The target is the fibronectin type-III domain-containing protein from Chlorobiales, which may be one domain of a longer protein: MKKLLALSLSLTLLTLAACQQQNPVVPEIIRRTVGLFRVLKPAQDSFVVLSTSDTLQLSWETAAFDLSGNIKYNAILDLDSNFDNGRVLSIETTVESLRISAQTLQSLPSFRNDTFYFYTVFATNLRETLRSANRHIFFLRVEQ
The starting binder is a nanobody, and residues in both chains are numbered sequentially as shown: EVQLVESGGGLVQAGGSLRLSCVASGITISDHQLAWYRQPPGNERDWVATIYRDKTAYADSVKGRFTVSRDNAKNTLYLQMNSLEPEDTATYYCWDYNRKIWGQGTLVTVSS

The two are predicted to dock like this:
């Protein structure tokens, strides 16, 4: 655990002291720290059926950071369990929920009906990014 | 090269059974979301079944008759088709959601 949070603390504690001498610039601190916040809706293993006039609701808990600040969330729906090649939706918001119309979902280039979606949320306060402590898998069907 | 290859199709009488296989090469599919689709002659490709780990979902027209499964040691996706009907006649394709690739298809013909 030699990396990212220690460097941030080091930045605040040692700004004037030794950081210039130590020298190893940590190139990029990728902060995939798991946050103490959970995704909520849709529920894990739920079967979500929408009419064309319905909306999909995504919701999650407020992320907790040491210092308050403007929190941005990135809510992600993906068809790939690793969230690296099946991205269907990635939306930024400053509140803990989103509603997405069935029509908007069906217009997304990677949308697939009648399949499982993987759902996670990232939260950032400009200093670090936390991912939700859990992810949900739910089945999605949009009826015609 | 990464590919999916279906096999097991053929001619079968109504009421019969077939088992289709989809073998992946060039990738490991053990934690992928996979599906079977079918294309009846002269029609669009229709969803049949989806699997991720032990979770499955089926089109209403095949529920109770078809079973999707996987064997991770053999890097293979299966479709067990029972109580086949002439309406099940189609070319069957496997699909990998993680890699966005189709197999080439295997033809199933159900005679009355």
């Amino acid at each position: 655990m030699k990396k990212l949070l220690a460097l941030s603390l080091s930045l605040t504690l040692l700004t004037l002291a030794a950081c210039q001498q130590q020298n190893p610039v940590v190139p990029e601190i990728i902060r995939r720290t798991v946050g103490l916040f959970r995704v909520l809706k849709p529920a894990q293993d739920s079967f979500v059926v929408l009419s064309t006039s319905d909306t999909l609701q995504l919701s999650w808990e407020t992320a907790a950071f040491d210092l308050s600040g403007n929190i941005k969330y990135n809510a992600i729906l993906d068809l790939d369990s690793n969230f690296d090649n099946g991205r269907v939706l990635s939306i930024e918001t400053t509140v803990e929920s989103l509603r997405i119309s069935a029509q908007t979902l069906q217009s997304l280039p990677s949308f697939r009906n009648d399949t499982f979606y993987f759902y996670t949320v990232f939260a950032t306060n400009l200093r670090e990014t936390l991912r939700s402590a859990n992810r949900h898998i739910f089945f999605l069907r949009v009826e015609q | 090269e990464v590919q999916l290859v279906e096999s097991g199709g053929g001619l079968v009488q109504a009421g019969g059974s077939l088992r289709l296989s989809c073998v992946a090469s060039g990738i490991t599919i053990s934690d992928h979301q996979l599906a079977w689709y079918r294309q009846p002659p002269g029609n669009e490709r229709d969803w049949v079944a989806t699997i991720y780990r032990d979770k499955t979902a089926y089109a209403d027209s095949v529920k109770g008759r078809f079973t999707v499964s996987r064997d991770n040691a053999k890097n293979t996706l299966y479709l067990q088709m029972n109580s086949l009907e002439p309406e099940d006649t189609a070319t069957y394709y496997c699909w990998d959601y993680n890699r966005k690739i189709w197999g080439q298809g295997t033809l199933v013909t159900v005679s009355s």
Every structure and every verdict on binding here is computed, none is measured, and whether any of these designs really binds is unknown.

Does Q33->F/Y97->M make the binder bind the target better? No, it is predicted to bind much worse, so the starting design remains the parent. Q33, in CDR1, uses its side chain to hydrogen-bond the target's L79 and F116 backbones and the T115 side chain, and it also lies against F116. Y97, in CDR3, rests on L79, R112 and T115 and hydrogen-bonds T115. In the mutant, the model finds no reliable placement for either new side chain. Both substitutions remove polar groups that serve T115, which probably hurts, but the pair cannot say which matters more.

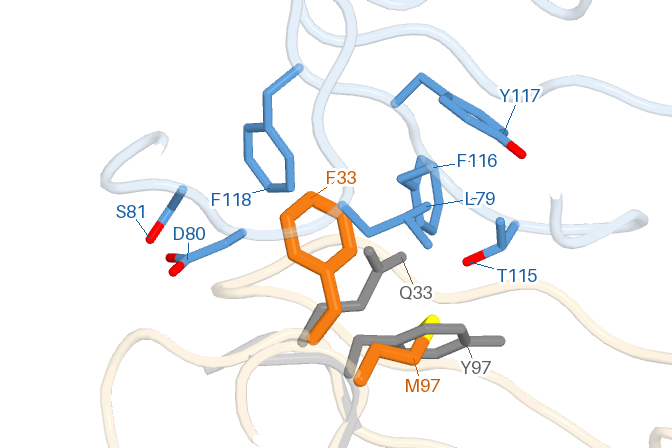
Q33->F and Y97->M near target residues L79, D80, S81, T115, F116, Y117 and F118, with the old side chains in gray, the new ones in orange and the target in blue. Each close-up shows one of several predicted models, with close polar atoms joined by dashes; the description keeps to bonds found in a majority of the models.

If D31->T/T50->H were made, would binding to the target suffer? Yes, predicted binding would suffer badly, and the parent stays as it is. D31, in CDR1, hydrogen-bonds the target's S81 through both its backbone and its side chain. T50, in CDR2, sits against F116. Neither replacement gets a dependable position in the model. Threonine gives up the acid's charge, and histidine is bulkier than the threonine it replaces; either could be the cause, and nothing here separates them.

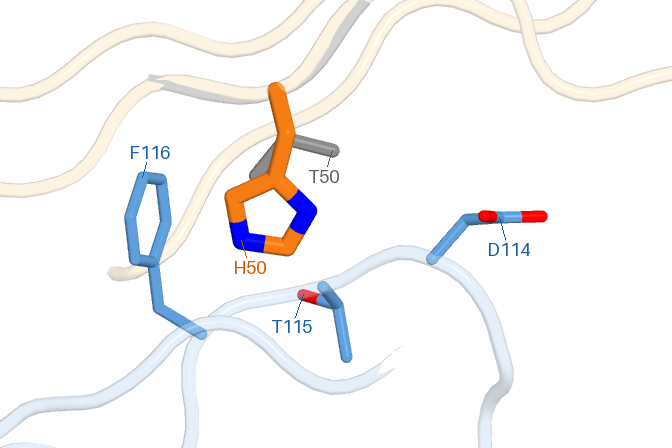
T50->H from this double mutant, beside target residues D114, T115 and F116.

Assuming the Y52->F variant were built, would it beat the parent at binding the target? Probably not; it is expected to fall short. Y52, in CDR2, touches the target's S81, F118 and I137. F52 keeps F118 and I137 and gains F116, but leaves S81. Elsewhere, two hydrogen bonds disappear: Q33's to the L79 backbone, and one from the N98 backbone to N85. New contacts also form, including a hydrogen bond from Y97 to the D114 backbone, so the balance is not obvious. The only thing removed is a hydroxyl, which suggests that a little polarity is useful here. The parent is unchanged.

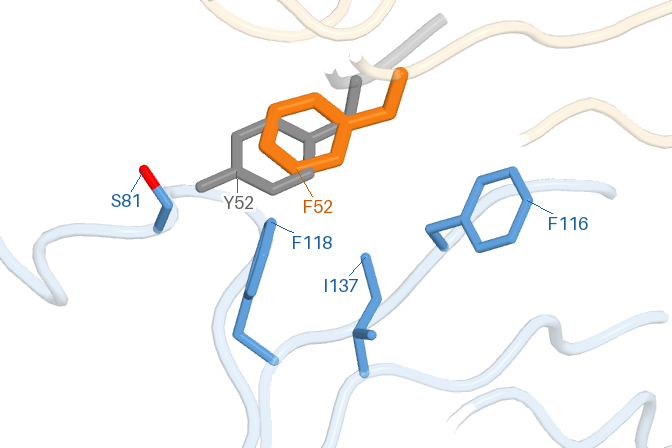
Y52->F, with target residues S81, F116, F118 and I137.

Does K55->R/Y58->D make the binder bind the target better? No, predicted binding stays about the same, and neither substitution is carried forward. K55, in CDR2, forms a salt bridge with the target's D45 and lies along F116 and I137; R55 does all of this too. Y58, also in CDR2, only grazes R141, and D58 has no lasting contact at all. The likely reason for the tie is that one substitution preserves the positive charge while the other alters a residue with little to lose.

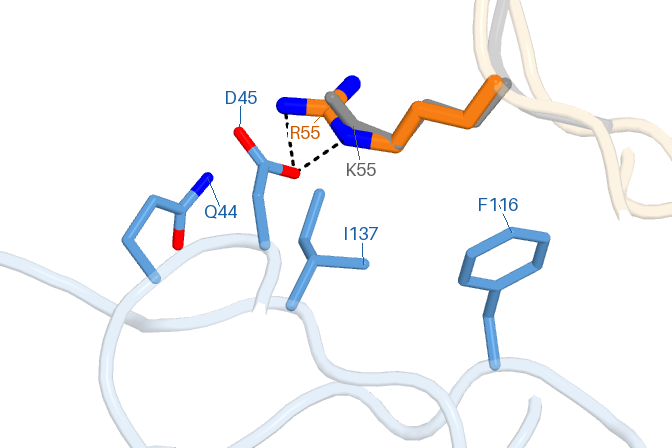
K55->R, with target residues Q44, D45, F116 and I137.

If Q33->V/Y97->R were made, would binding to the target suffer? Yes, a large loss is predicted, and the parent stands. The parent's Q33 hydrogen-bonds L79, F116 and T115, while Y97 covers L79, R112 and T115. The modelled mutant shows no trustworthy arrangement for V33 or R97. Valine cannot form side-chain hydrogen bonds, and arginine at 97 would bring a positive charge towards the target's own R112. Both are plausible faults, but they arrive together, so neither can be singled out.

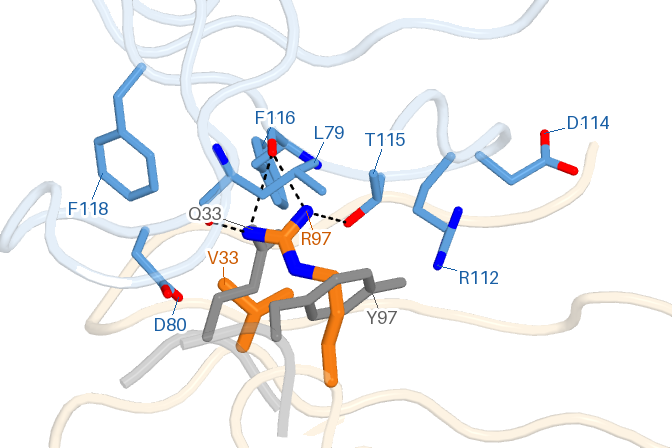
Y97->R and Q33->V, with target residues L79, D80, R112, D114, T115, F116 and F118.

Assuming the R99->K variant were built, would it beat the parent at binding the target? Probably not; the two are predicted to be even. R99 is in CDR3, at the fringe of the interface, where it makes only slight contact with the target's N85. K99 makes the same slight contact. Swapping one positive side chain for another where so little is at stake would be expected to change little. R99 stays.

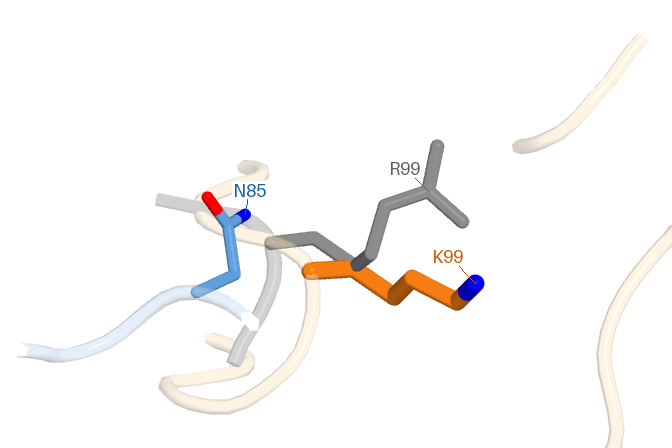
R99->K, with target residue N85.

Does Q33->Y make the binder bind the target better? No, it is predicted to bind much worse, and this time the substitution stands alone. Q33's side chain reaches the L79 and F116 backbones as well as T115. With tyrosine there, the model offers no credible position for the residue. Tyrosine can still hydrogen-bond, but it is larger and has a single hydroxyl where glutamine has an amide, so it probably cannot stand in for all those bonds. The parent keeps Q33.

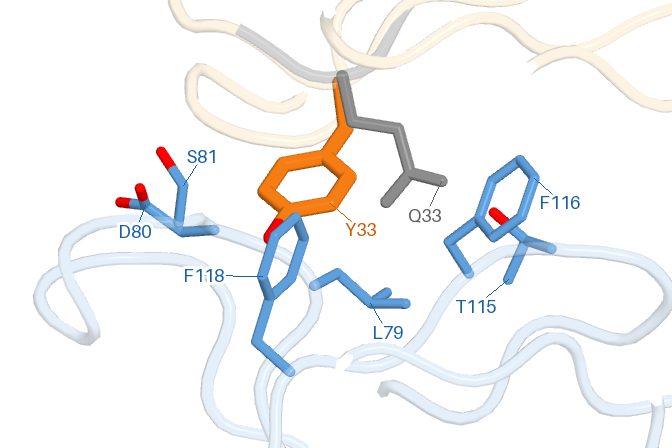
Q33->Y laid onto the parent's pose, with target residues L79, D80, S81, T115, F116 and F118.

If Y58->T were made, would binding to the target suffer? No, it is predicted to hold steady. Y58, in CDR2, has only a glancing contact with the target's R141, and T58 has no stable contact. A whole aromatic ring is lost for no visible cost, presumably because the ring was contributing almost nothing. With no gain to carry forward, the parent keeps Y58.

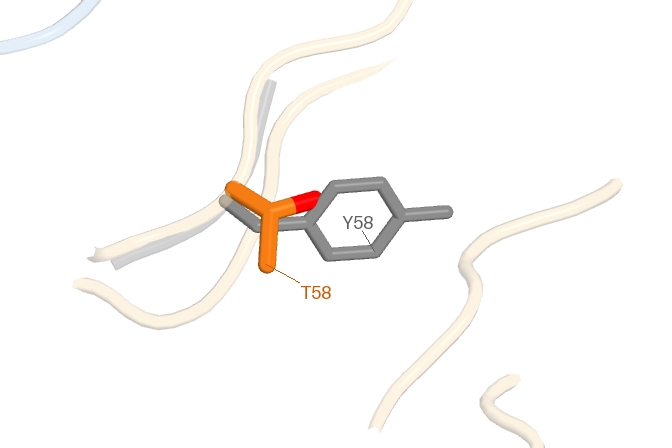
Y58->T, where no target residue is close enough to be drawn.

Assuming the K55->I variant were built, would it beat the parent at binding the target? Probably not; the prediction is that it falls short. K55 pairs its charge with the target's D45 while its chain runs along F116 and I137. I55 holds on to F116 alone. Isoleucine is greasy enough for that neighbor, but it has no charge to offer D45, which probably explains the loss. K55 remains in the parent.

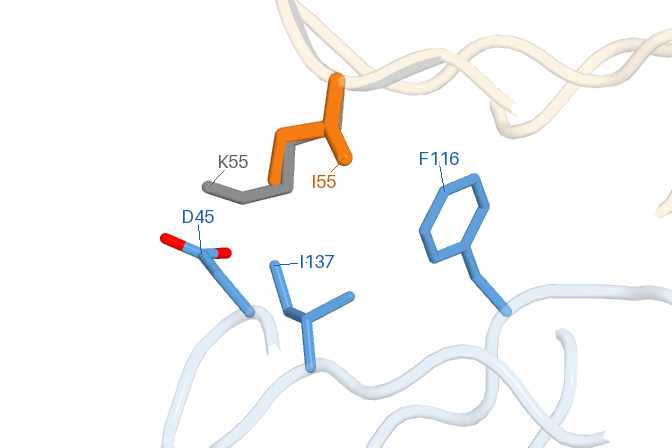
K55->I, with the old binder laid onto the new pose and target residues D45, F116 and I137.

Does A57->W make the binder bind the target better? No, it is expected to bind worse. A57, in CDR2, is a small residue resting on the target's F116 and F139. W57 keeps both and adds F47, while Y52 gains F116. The contacts therefore do not explain the result. One possibility is that so large a side chain crowds a place that suits a small one. The parent keeps A57.

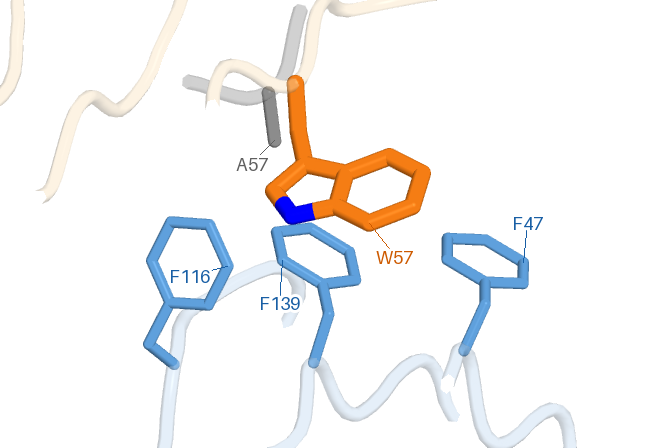
A57->W, with target residues F47, F116 and F139.

If Q33->R/N98->T were made, would binding to the target suffer? No, binding is actually predicted to improve, and both substitutions enter the parent. R33 preserves the side-chain hydrogen bonds to the L79 and F116 backbones and to T115, and now rests on L79 and T115. N98, in CDR3, gives up its hydrogen bonds to D80 and N85, and T98 has no lasting contact. The binder also shifts on the target: Y37 hydrogen-bonds D114, and D46 forms a salt bridge with R141, both from the framework. Arginine's long, polar side chain probably suits this spot, though the pair is never split, so the credit is shared.

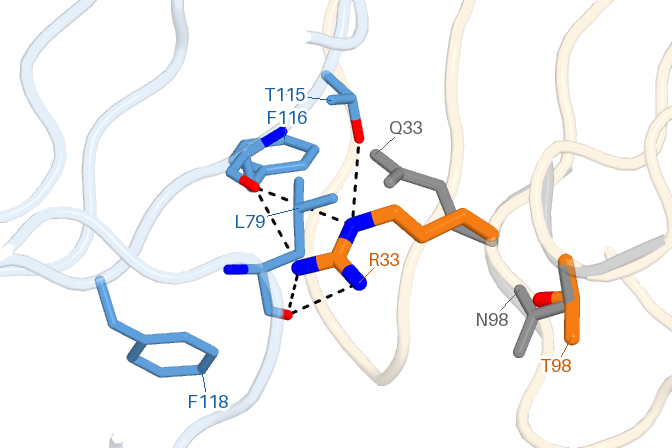
Q33->R and N98->T, with the old binder laid onto the new pose and target residues L79, T115, F116 and F118.

Assuming the T50->R/K55->W variant were built, would it beat the parent at binding the target? Probably not; it is predicted to fall far short. In the new parent, T50's side chain hydrogen-bonds the D114 backbone and the residue touches T115 and F116. K55 still pairs with D45 and lines F116 and I137. The model cannot place R50 or W55 with any assurance. Tryptophan has no charge for D45, and arginine is far larger than threonine; either may be to blame. The parent, with R33 and T98, is unchanged.

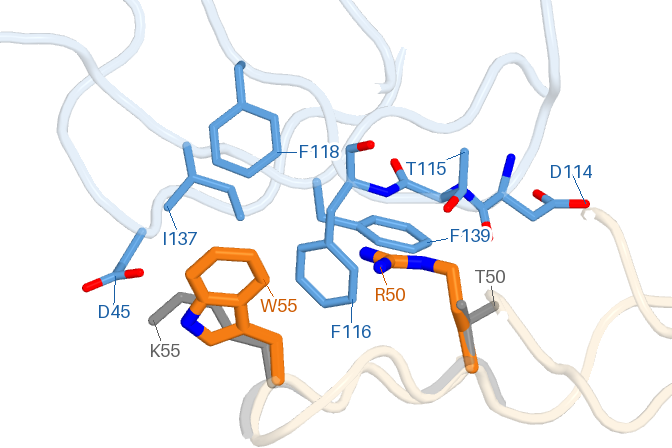
T50->R and K55->W laid onto the parent's pose, with target residues D45, D114, T115, F116, F118, I137 and F139.

Does K55->R make the binder bind the target better? No, predicted binding stays about the same. Here the substitution is tried by itself in the new parent, and R55 again matches K55 contact for contact: the salt bridge with D45, then F116 and I137. Either positive side chain seems to satisfy the acid. The parent keeps lysine.

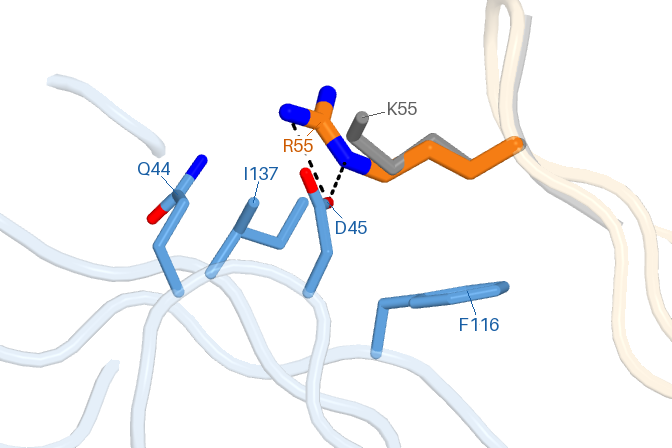
K55->R in the newer parent, with target residues Q44, D45, F116 and I137.

If R33->V/A57->I were made, would binding to the target suffer? Yes, and the predicted loss is large. R33's hydrogen bonds to L79, F116 and T115 all vanish, and V33 touches only F118. I57 keeps the contacts A57 has in this parent, with F47, F116 and F139. Y37's hold on D114 and the D46 salt bridge with R141 go as well. The contacts point towards position 33, where valine has no polar group to offer, but the two substitutions are not tested apart. The parent keeps R33 and A57.

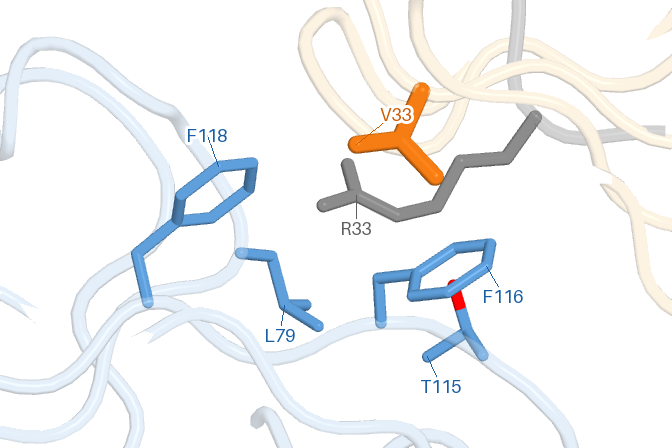
R33->V, with target residues L79, T115, F116 and F118.

Assuming the Y52->H variant were built, would it beat the parent at binding the target? Probably not; it is predicted to be much weaker. In this parent Y52 lies on F116 and F118, and H52 keeps only F116. R33 and T50 each lose contact with T115, and Y37 no longer rests on D114. Histidine's ring is smaller and more polar than tyrosine's, so it is probably a poorer partner for phenylalanines. Y52 stays.

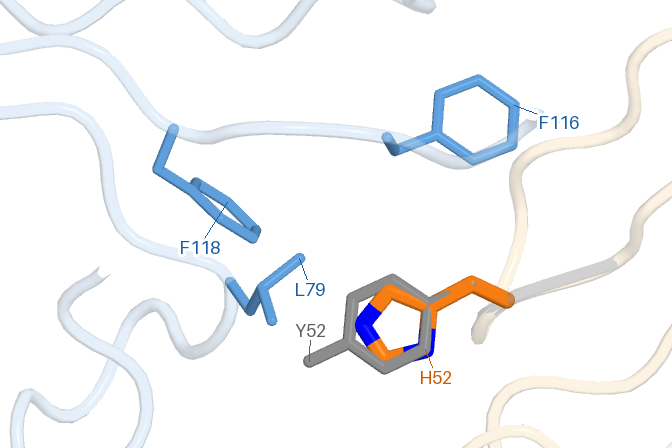
Y52->H, with the old binder laid onto the new pose and target residues L79, F116 and F118.

Does Y97->F make the binder bind the target better? Yes, predicted binding goes up, and F97 joins the parent. Y97's side chain hydrogen-bonds the N113 and D114 backbones and rests on R112 and T115. F97 loses those bonds, keeps R112 and T115, and adds contact with D114. Nearby, Y52 gains I137, and T50 trades T115 for F139. The aromatic ring appears to matter more here than the hydroxyl, although the contacts alone would not have made the gain obvious.

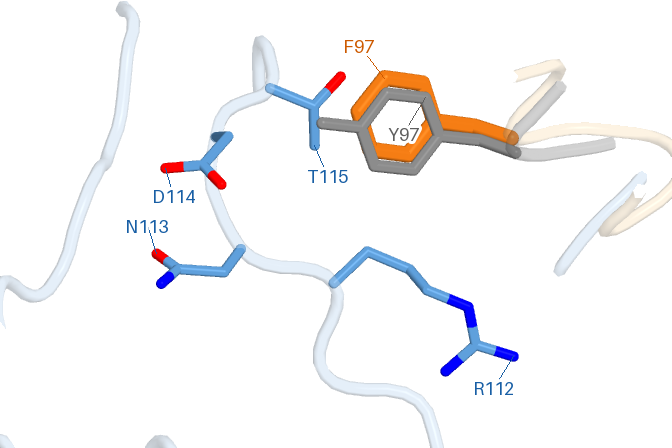
Y97->F, with target residues R112, N113, D114 and T115.

If R33->F were made, would binding to the target suffer? Yes, severely, according to the prediction. R33 supplies hydrogen bonds to L79, F116 and T115, and F33 has no believable placement in the model. Phenylalanine can lie against greasy neighbors but cannot form those bonds, the likeliest reason for the drop. R33 stays, and the parent with R33, F97 and T98 is the overall best, predicted to bind far better than the starting design.

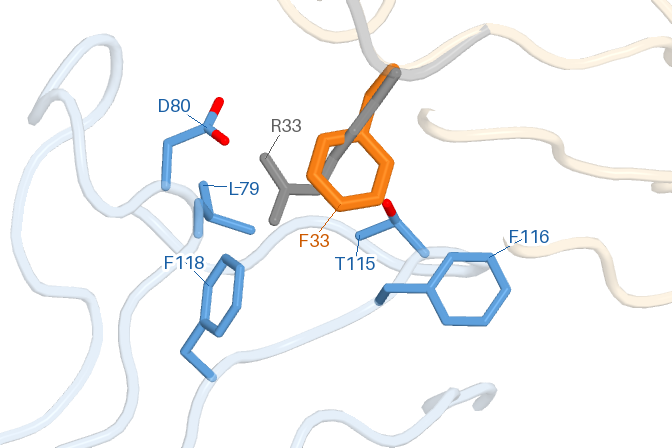
R33->F laid onto the parent's pose, with target residues L79, D80, T115, F116 and F118.

The best design by prediction: EVQLVESGGGLVQAGGSLRLSCVASGITISDHRLAWYRQPPGNERDWVATIYRDKTAYADSVKGRFTVSRDNAKNTLYLQMNSLEPEDTATYYCWDFTRKIWGQGTLVTVSS

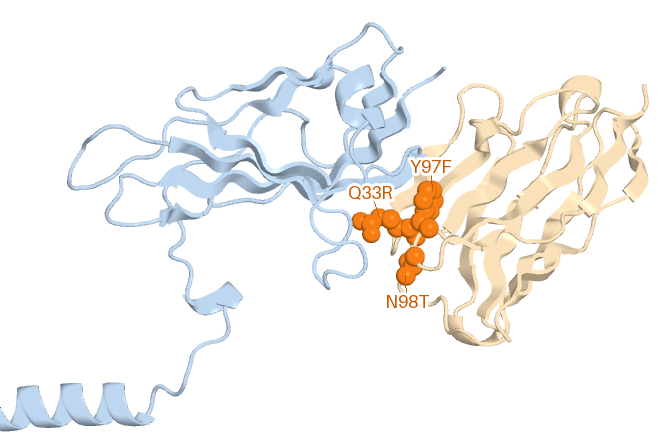
The whole final complex, with the target in pale blue, the binder in pale orange and the side chains that differ from the start as orange spheres.

What does this target want from a binder? The predictions favor a polar side chain at 33 that can hydrogen-bond L79, F116 and T115. Glutamine serves and arginine looks better, though its gain came alongside N98->T; tyrosine and phenylalanine fail badly alone, and valine fails in both of its pairs. At 55 they favor a positive charge for D45, lysine or arginine alike, and isoleucine is a poor trade. At 52 they favor tyrosine, whose ring covers the phenylalanines and I137, over phenylalanine and especially histidine. At 97 they favor an aromatic ring, with phenylalanine ahead of tyrosine; methionine and arginine appear only in losing pairs, so the case against them is weaker. At 57, small alanine is preferred to tryptophan, while isoleucine is unresolved. T50, hydrogen-bonded to D114, and D31, near S81, are best left alone, though their replacements were tested only in pairs. Positions 58 and 99 lie at the edge and tolerate change, so they offer little to gain. Above all, the predictions warn against giving up the hydrogen bonds at 33 or the charge at 55 for the sake of more greasy surface.